Student: Which surface of the target does this antibody Fv cover?

Tutor: A mostly helical patch on the archaeal cell division protein SepF, where aromatic side chains lie among charged ones.

Student: Here is the target sequence: MGLFGKKKHDPILAGEGWVEDYGQKKDGRPVFKIYKLSEVDQVAEVLDFVVKGNIAIVNYSPLKFRNEFELKYAVSKFKRGIEGRGDIAALKGNYLVITGRGAVIARNPKTP

And here is the starting design: VH: EVQLVESGGGLVQPGGSLRLSCAASGYTSSTYLTHWVRQAPGKGLEWIGGIFIEDSYIIFSPKFKGRFTISADTSKNTAYLQMNSLRAEDTAVYYCARYVGSGSKYYWGQGTLVTVSS VL: DIQMTQSPSSLSASVGDRVTITCRASSSISDGNLHWYQQKPGKAPKLLIYSASSLQSGVPSRFSGSRSGTDFTLTISSLQPEDFATYYCQQDYSDMTFGQGTKVEIK

Backbone model:
Amino acid sequence: MGLFGKKKHDPILAGEGWVEDYGQKKDGRPVFKIYKLSEVDQVAEVLDFVVKGNIAIVNYSPLKFRNEFELKYAVSKFKRGIEGRGDIAALKGNYLVITGRGAVIARNPKTP
Amino acid sequence: EVQLVESGGGLVQPGGSLRLSCAASGYTSSTYLTHWVRQAPGKGLEWIGGIFIEDSYIIFSPKFKGRFTISADTSKNTAYLQMNSLRAEDTAVYYCARYVGSGSKYYWGQGTLVTVSS
Amino acid sequence: DIQMTQSPSSLSASVGDRVTITCRASSSISDGNLHWYQQKPGKAPKLLIYSASSLQSGVPSRFSGSRSGTDFTLTISSLQPEDFATYYCQQDYSDMTFGQGTKVEIK
């Protein structure tokens, strides 16, 4: 079951044409960045981005395709890295949404 | 190139314990997955479990849960296999193998022999 | 978990012969999760082919790997005397399992 419908091609949300490092908030607003997770080593980069109060959208298809051990490990690192300070949710299509202290992911309260 | 050396094998009586070590040298990241695999004399290869050394995240074969535990010392780039309540059927050569990221490559140690016999 | 059924269990062949060894996965796995090893008596397994068809550095080009559906194949195009060994397939998708091995004997 997905929390959201299919992805729209929004340059800001999809990250297309915006593959620049937005390591800091602009004018106090959180920044969204789309990552393609192909190596476990990228987890640290994503965590650094979200602990600054930003939001990461992570496509983990490359890692899932390669090795499920690595995917489970990466998810464990994300969960531990945001424990008590952020939120994480899976979306249809092999995506994760990961947030820091500045955002909470709303979920359907009746979802089984 | 990564080199792996297993140690700690030997002769042990049934019911005894041994701890095996798998030390890695050469350039490597501590985030790589290190596996333990064994091979009884004349038999095939059997996976025991693995560990990401950096933070001791463990993946175990259900068959070996309980009697065997896996741990690591990140500062020594070393994985350990603790074997308790050993039985004759645990007699085997024990290998460690390291999975190295995007190359989908495995490096193997030379193995260490464990003999469980009265 | 995923079972790997390897065949044949043994074979005899002459130098120069084409040798084929097959592993069948019990369910679909990706090419990235299937690997081939050579093991000589008293030695550790040596990686030959990774990700179904990628040749490991230092491995002779007479070794190749391919796939058809859930059947993965290791081929030695022209068997050499040093190819006497046991060969194993290995998958690492959700756990790690090995085929039971194929012993290749050279006349």
């Amino acid at each position: 079951m997905g929390l959201f419908g299919k992805k729209k091609h929004d340059p800001i949300l999809a990250g297309e044409g915006w593959v620049e490092d937005y390591g800091q908030k602009k004018d106090g607003r959180p920044v969204f960045k789309i990552y393609k997770l192909s190596e476990v080593d990228q987890v640290a980069e994503v965590l650094d981005f979200v602990v600054k109060g930003n939001i990461a959208i992570v496509n983990y298809s490359p890692l899932k395709f390669r090795n499920e051990f690595e995917l489970k490990y990466a998810v464990s690192k994300f969960k531990r890295g945001i424990e008590g300070r952020g939120d994480i949710a899976a979306l249809k299509g092999n995506y994760l949404v990961i947030t820091g202290r500045g955002a909470v992911i709303a979920r359907n309260p009746k979802t089984p | 190139e990564v080199q792996l050396v297993e140690s700690g094998g030997g002769l042990v009586q049934p019911g005894g314990s041994l701890r095996l070590s798998c030390a890695a040298s050469g350039y490597t990241s501590s985030t790589y997955l290190t596996h333990w695999v064994r091979q009884a004399p004349g038999k095939g290869l059997e996976w025991i479990g693995g560990i990401f050394i950096e933070d001791s995240y463990i993946i175990f074969s259900p068959k070996f849960k309980g009697r065997f535990t896996i741990s690591a010392d990140t500062s020594k780039n070393t994985a350990y296999l603790q074997m308790n309540s050993l039985r004759a059927e645990d007699t085997a050569v024990y290998y460690c193998a390291r999975y190295v990221g995007s190359g989908s490559k495995y490096y193997w140690g030379q193995g260490t022999l464990v003999t469980v016999s009265s | 978990d995923i079972q790997m059924t390897q065949s044949p269990s043994s074979l005899s062949a002459s130098v120069g012969d084409r040798v084929t060894i097959t592993c069948r996965a019990s369910s679909s796995i990706s090419d990235g999760n299937l690997h081939w090893y050579q093991q000589k008596p008293g030695k550790a397994p040596k990686l030959l082919i990774y990700s179904a068809s990628s040749l490991q550095s230092g491995v002779p080009s007479r070794f190749s790997g391919s796939r058809s559906g859930t059947d993965f194949t290791l081929t030695i195009s022209s068997l050499q005397p040093e190819d006497f060994a046991t060969y194993y397939c290995q998958q690492d998708y959700s756990d790690m399992t090995f085929g039971q091995g194929t012993k290749v004997e050279i006349k």

How do they meet?

Tutor: Every structure and verdict on binding here comes from computation, with no experiment behind it. Numbering runs sequentially along each chain; binder residues carry VH or VL, and the rest are SepF's. VH L33, VH H35, VH W47, VH F52 and VH I59 gather around F69, while CDR-H2 also reaches Y73, K77 and R80.

Student: What does VH Y99L, in CDR-H3, do?

Tutor: It scores below the start, which remains the working design. The tyrosine rests against E70, whereas the leucine mutant cannot be placed reliably on the target. The ring's reach or its hydroxyl may matter, but there are no new contacts to check that against.

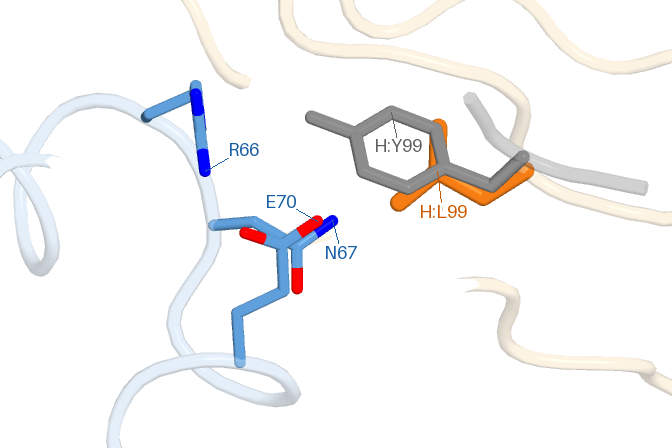
VH Y99L beside R66, N67 and E70, with the old side chain gray, the new one orange and target residues blue. Each close-up shows one of several predicted models, with close polar atoms joined by dashes; the text goes by what most predictions agree on, which may be fewer bonds.

Student: And VL D92A, in CDR-L3?

Tutor: Predicted affinity rises, and this becomes the working design. The aspartate only grazes N67 and F69, while the alanine settles against F69. A carboxylate is costly to shield from water beside a nonpolar ring, so removing it plausibly helps.

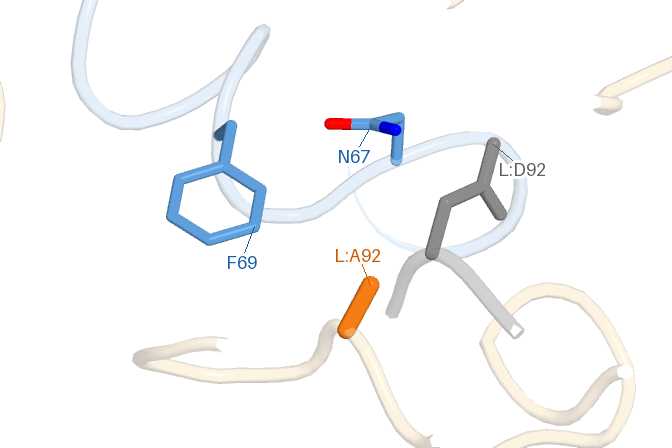
VL D92A with target residues N67 and F69.

Student: What about its neighbor, VL Y93S?

Tutor: The modelled interface improves, so the serine is carried forward too. Both residues lie against E68, and the contacts don't explain the gain. Perhaps a small polar side chain is easier to fit beside that glutamate than a bulky ring.

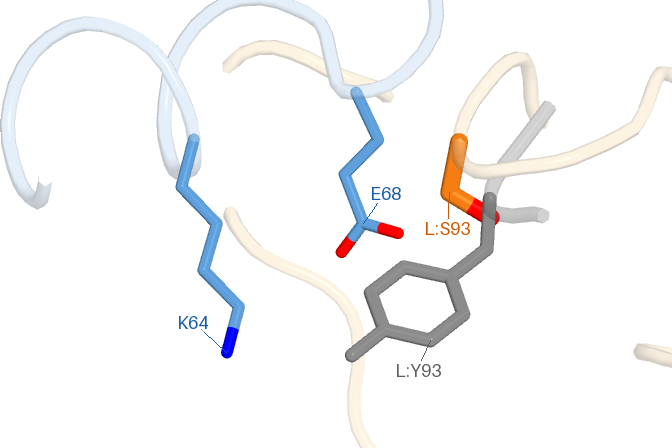
VL Y93S with target residues K64 and E68.

Student: How does VL N33Q, in CDR-L1, fare?

Tutor: It scores about level with the working design and is not kept. Asparagine skims the stretch from K64 to E68; the longer glutamine hydrogen bonds to the K64 backbone, and the VL S94 backbone gains a bond to E68. However, VH Y99 loses the hydrogen bond it makes to E70 in the working design, and VL S93 stops packing against E68. The gains and losses may cancel.

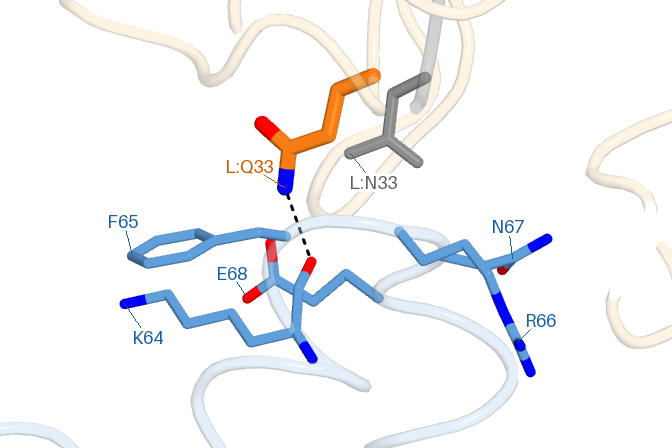
VL N33Q with target residues K64 through E68.

Student: And VL D31S, in the same loop?

Tutor: Predicted affinity hardly moves, and the working design stands. The aspartate has no lasting contact with SepF, and serine merely brushes F65. The VH Y99 bond to E70 and the VL S93 packing against E68 again disappear, at no evident net cost.

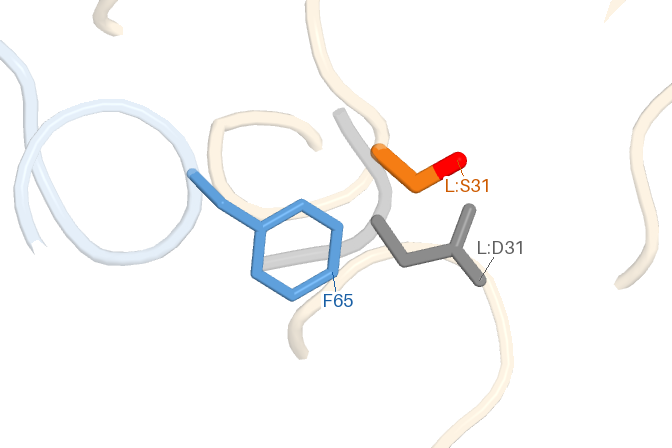
VL D31S with target residue F65.

Student: What comes of VL D95S, in CDR-L3?

Tutor: The modelled interface is much the same, so the aspartate stays. Either side chain only grazes F69, which suggests that this position is too peripheral for its charge to count.

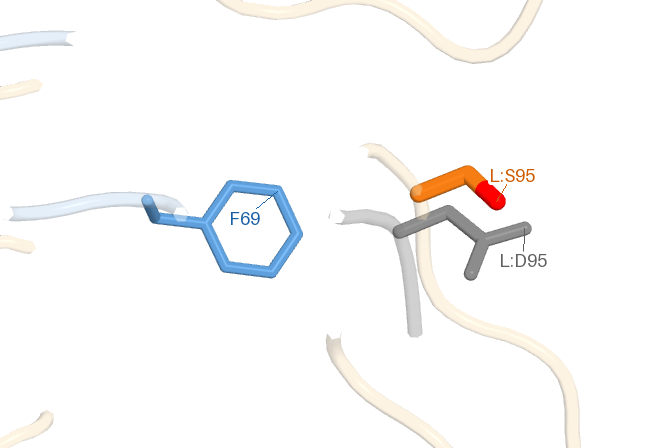
VL D95S with target residue F69.

Student: What happens with VH Y57M, in CDR-H2?

Tutor: Predicted affinity falls, and the tyrosine is retained. Methionine touches the same K72, Y73 and S76, but a flexible chain may cover this helical face less well than a flat ring. Elsewhere, VL S30 loses its hydrogen bond to the F65 backbone while VL N33 gains one to the E68 backbone, so the cause need not be purely local.

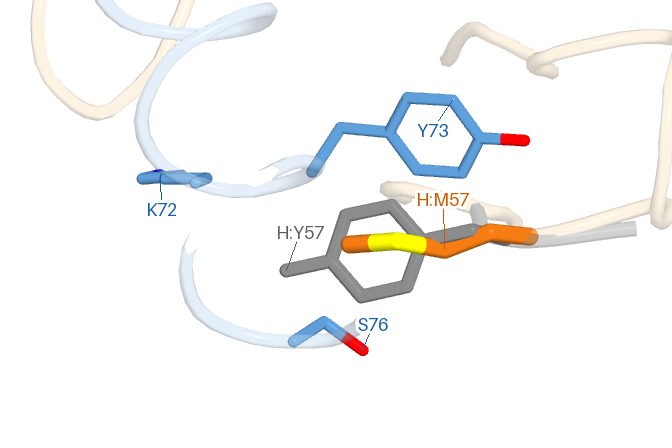
VH Y57M with target residues K72, Y73 and S76.

Student: And VL A92G?

Tutor: It scores on a par with the working design, which keeps alanine. In that design the alanine only lightly touches N67 and F69; glycine similarly skims E68 and F69. VL M96 comes to rest against F69, and VL S93 loses its packing with E68. This suggests that the earlier gain owes more to removing aspartate than to alanine's methyl group.

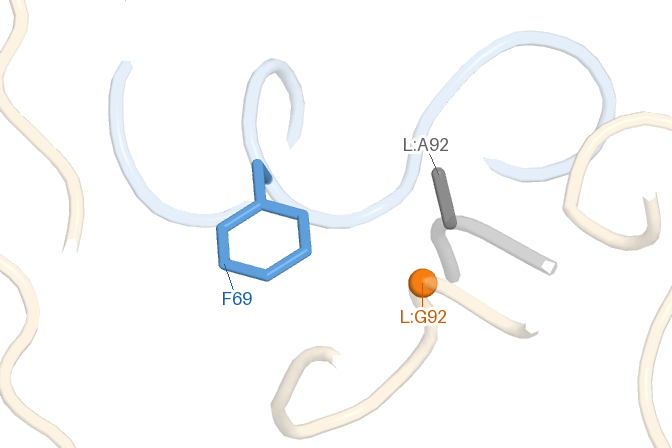
VL A92G with target residue F69.

Student: How about VH F52D, in CDR-H2?

Tutor: The modelled interface deteriorates sharply, and the mutant is dropped. Phenylalanine lies against F69, E70 and Y73. Aspartate keeps only Y73, hydrogen bonding to it as VH E54 loses its own bond there. VH L33 gains packing against Y73 and VH D55 a salt bridge to K77, but these apparently cannot make up for putting a charge where a ring sits between the target's aromatics.

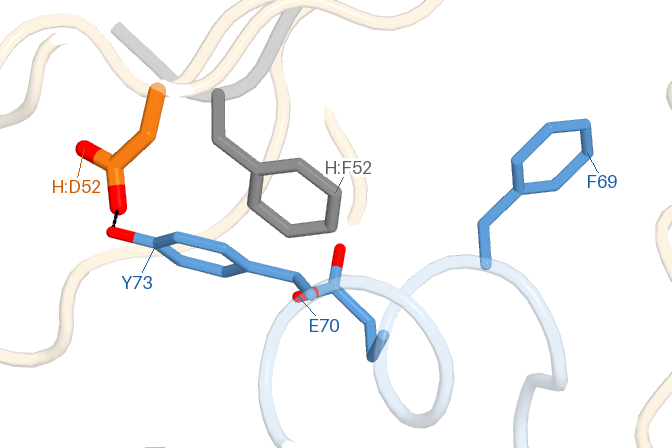
VH F52D with target residues F69, E70 and Y73.

Student: What does VH F52I/I59V/Y99W give, across CDR-H2 and CDR-H3?

Tutor: It scores far below the working design and is discarded. Beforehand, VH F52 meets F69, E70 and Y73, VH I59 meets F69, and VH Y99 lies against N67 and E70, hydrogen bonding to the latter. The mutant has no dependable modelled position on SepF, and this result alone cannot divide the blame among the replacements.

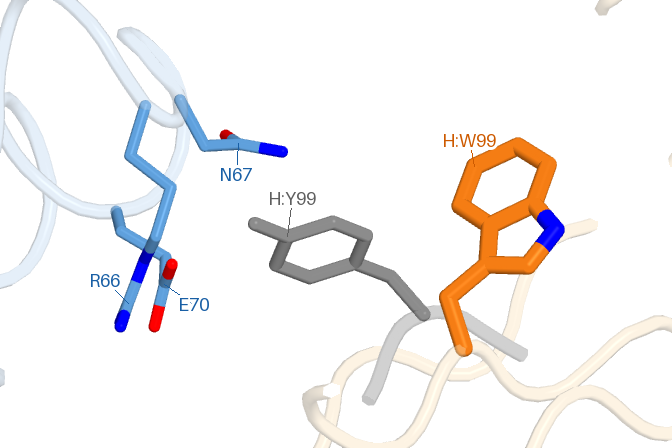
VH Y99W, with the mutant laid onto the earlier design's pose, beside target residues R66, N67 and E70.

Student: And VH Y57T?

Tutor: Predicted affinity falls steeply, so tyrosine stays. The short threonine holds on to Y73 but gives up K72 and S76. VH Y99 loses its bond to E70, although it now meets R66 and VH T31 meets V40. Since methionine keeps the local contacts and costs less, reach seems important here, with the ring adding something further.

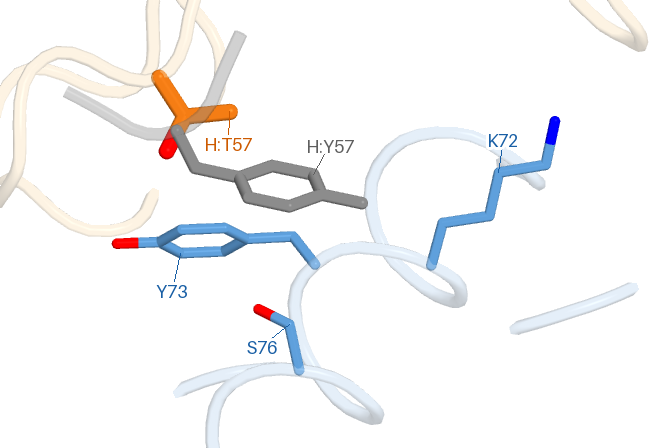
VH Y57T with target residues K72, Y73 and S76.

Student: What about VH F52I alone?

Tutor: This scores far below the working design and is set aside. The ring's packing against F69, E70 and Y73 gives way to a complex too uncertain to read. This replacement could therefore account for the triple mutant's result, though that doesn't clear the others. Isoleucine is hydrophobic too, so the flat aromatic shape probably matters.

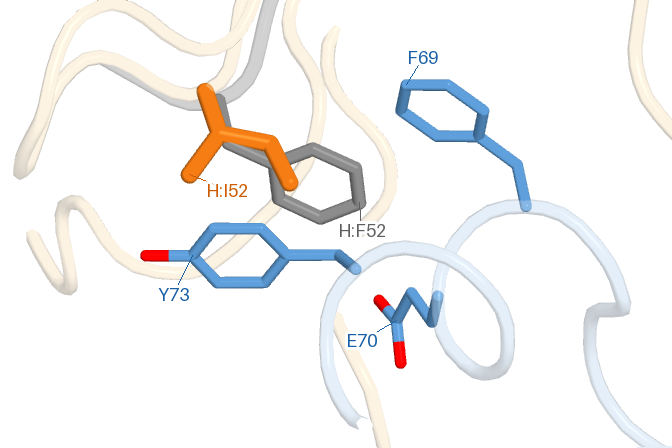
VH F52I with target residues F69, E70 and Y73.

Student: How does VL S30D, in CDR-L1, do?

Tutor: Predicted affinity is essentially unchanged, and serine remains. Serine rests against F65 and hydrogen bonds to its backbone. Aspartate keeps the packing but trades the bond for a salt bridge with K64, while sitting near the negative E68. Repulsion and the lost bond may offset the new attraction.

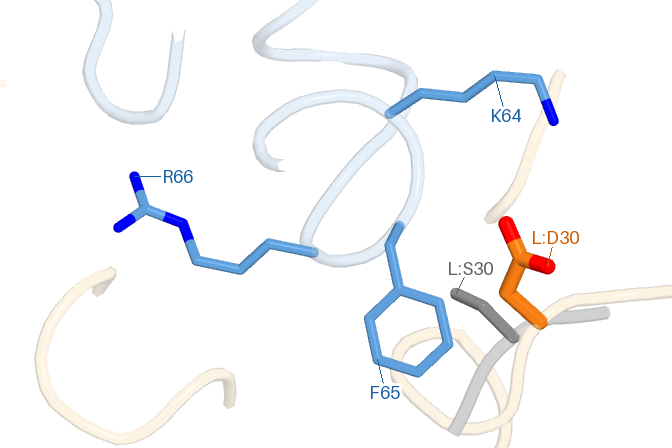
VL S30D with target residues K64, F65 and R66.

Student: And VH S104N, in CDR-H3, together with VL D31S/N33Q?

Tutor: The modelled interface improves, and all three enter the working design. VH N104 packs against R66, which the serine only grazes. VL Q33 turns light contacts into packing against R66 and a hydrogen bond to the K64 backbone, while VL S31 newly brushes F65. VH Y99 exchanges packing against N67 for a hydrogen bond, VL S93 exchanges packing against E68 for a bond between their backbones, and VL S94 now lies against E68.

Closer enclosure of R66 is a plausible cause. Each VL replacement is neutral alone and VH S104N is never tried alone, so the credit belongs to the combination.

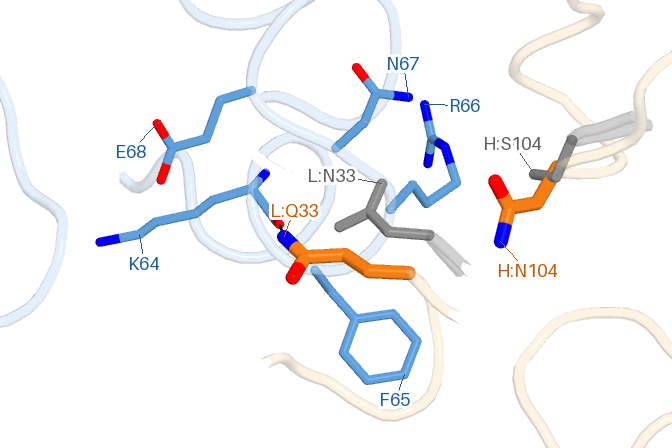
VL N33Q and VH S104N with target residues K64 through E68.

Student: What does VL D95S do in this background?

Tutor: It again scores about level and is left out. Aspartate and serine both make only glancing contact with F69, as before.

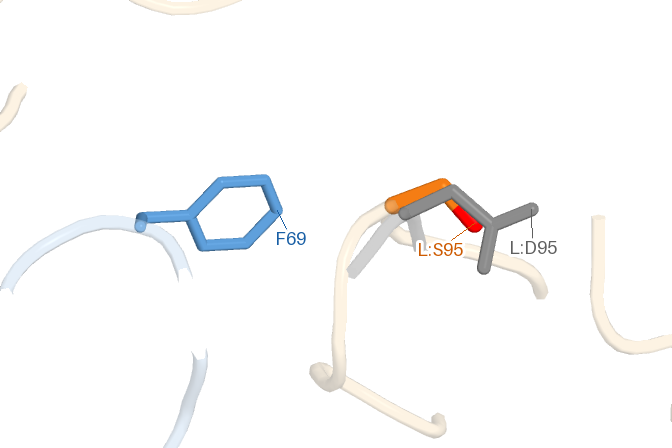
VL D95S beside target residue F69.

Student: And VH I59W with VL A92F/S94Y?

Tutor: The modelled interface deteriorates badly, and none is kept. VH W59 still meets F69, VL F92 turns light contact into packing against N67 and F69, and VL Y94 adds a hydrogen bond to its contact with E68. VH Y99 gains packing against R66, and VL S93 a backbone bond with F69. But VH H35 comes away from F69, and the bonds from VH E54 to Y73 and from VH Y99 to N67 vanish. The added bulk may crowd an already filled site, though no single replacement can be blamed.

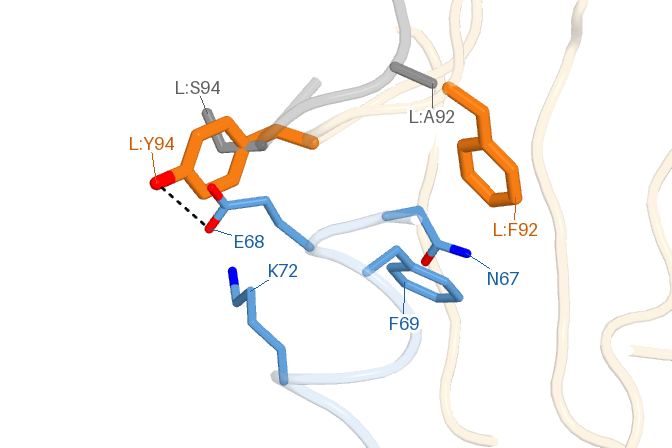
VL A92F/S94Y with target residues N67, E68, F69 and K72.

Student: Which design comes out best overall?

Tutor: The one carrying VH S104N and VL D31S/N33Q/D92A/Y93S. It scores far above the start, with moderate confidence in its predicted interface. Its sequence is: VH: EVQLVESGGGLVQPGGSLRLSCAASGYTSSTYLTHWVRQAPGKGLEWIGGIFIEDSYIIFSPKFKGRFTISADTSKNTAYLQMNSLRAEDTAVYYCARYVGSGNKYYWGQGTLVTVSS VL: DIQMTQSPSSLSASVGDRVTITCRASSSISSGQLHWYQQKPGKAPKLLIYSASSLQSGVPSRFSGSRSGTDFTLTISSLQPEDFATYYCQQASSDMTFGQGTKVEIK

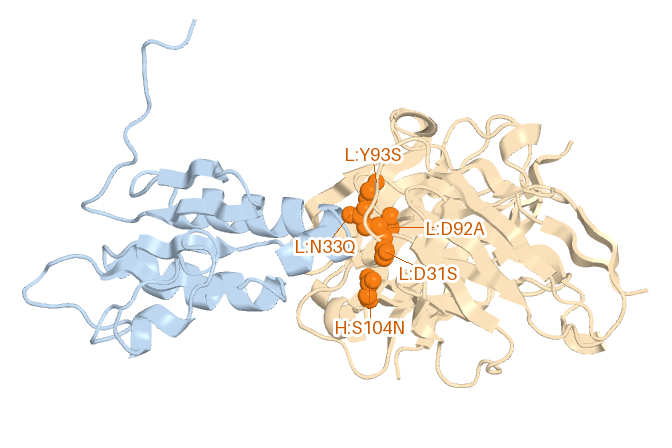
The whole final complex, with SepF pale blue, the binder pale orange and side chains that differ from the start as orange spheres.

Student: So what does this target want from a binder?

Tutor: The predictions favor an aromatic core: phenylalanine at VH 52 against F69 and Y73, tyrosine at VH 57 along K72, Y73 and S76, and tyrosine at VH 99 near N67 and E70. VH L33, VH H35, VH W47 and VH I59 complete the pocket for F69, and the acidic VH E54 and VH D55 pair with K77 and R80, though none of these is varied alone.

Around that core, they favor a small uncharged residue at VL 92, serine at VL 93 and, in combination with VL S31, amide side chains at VH 104 and VL 33 flanking R66. Swapping serine and aspartate at VL 30, VL 31 or VL 95 alone changes little. They disfavor trading the core rings for aliphatic, short or charged side chains, and adding several large rings at once around E68 and F69.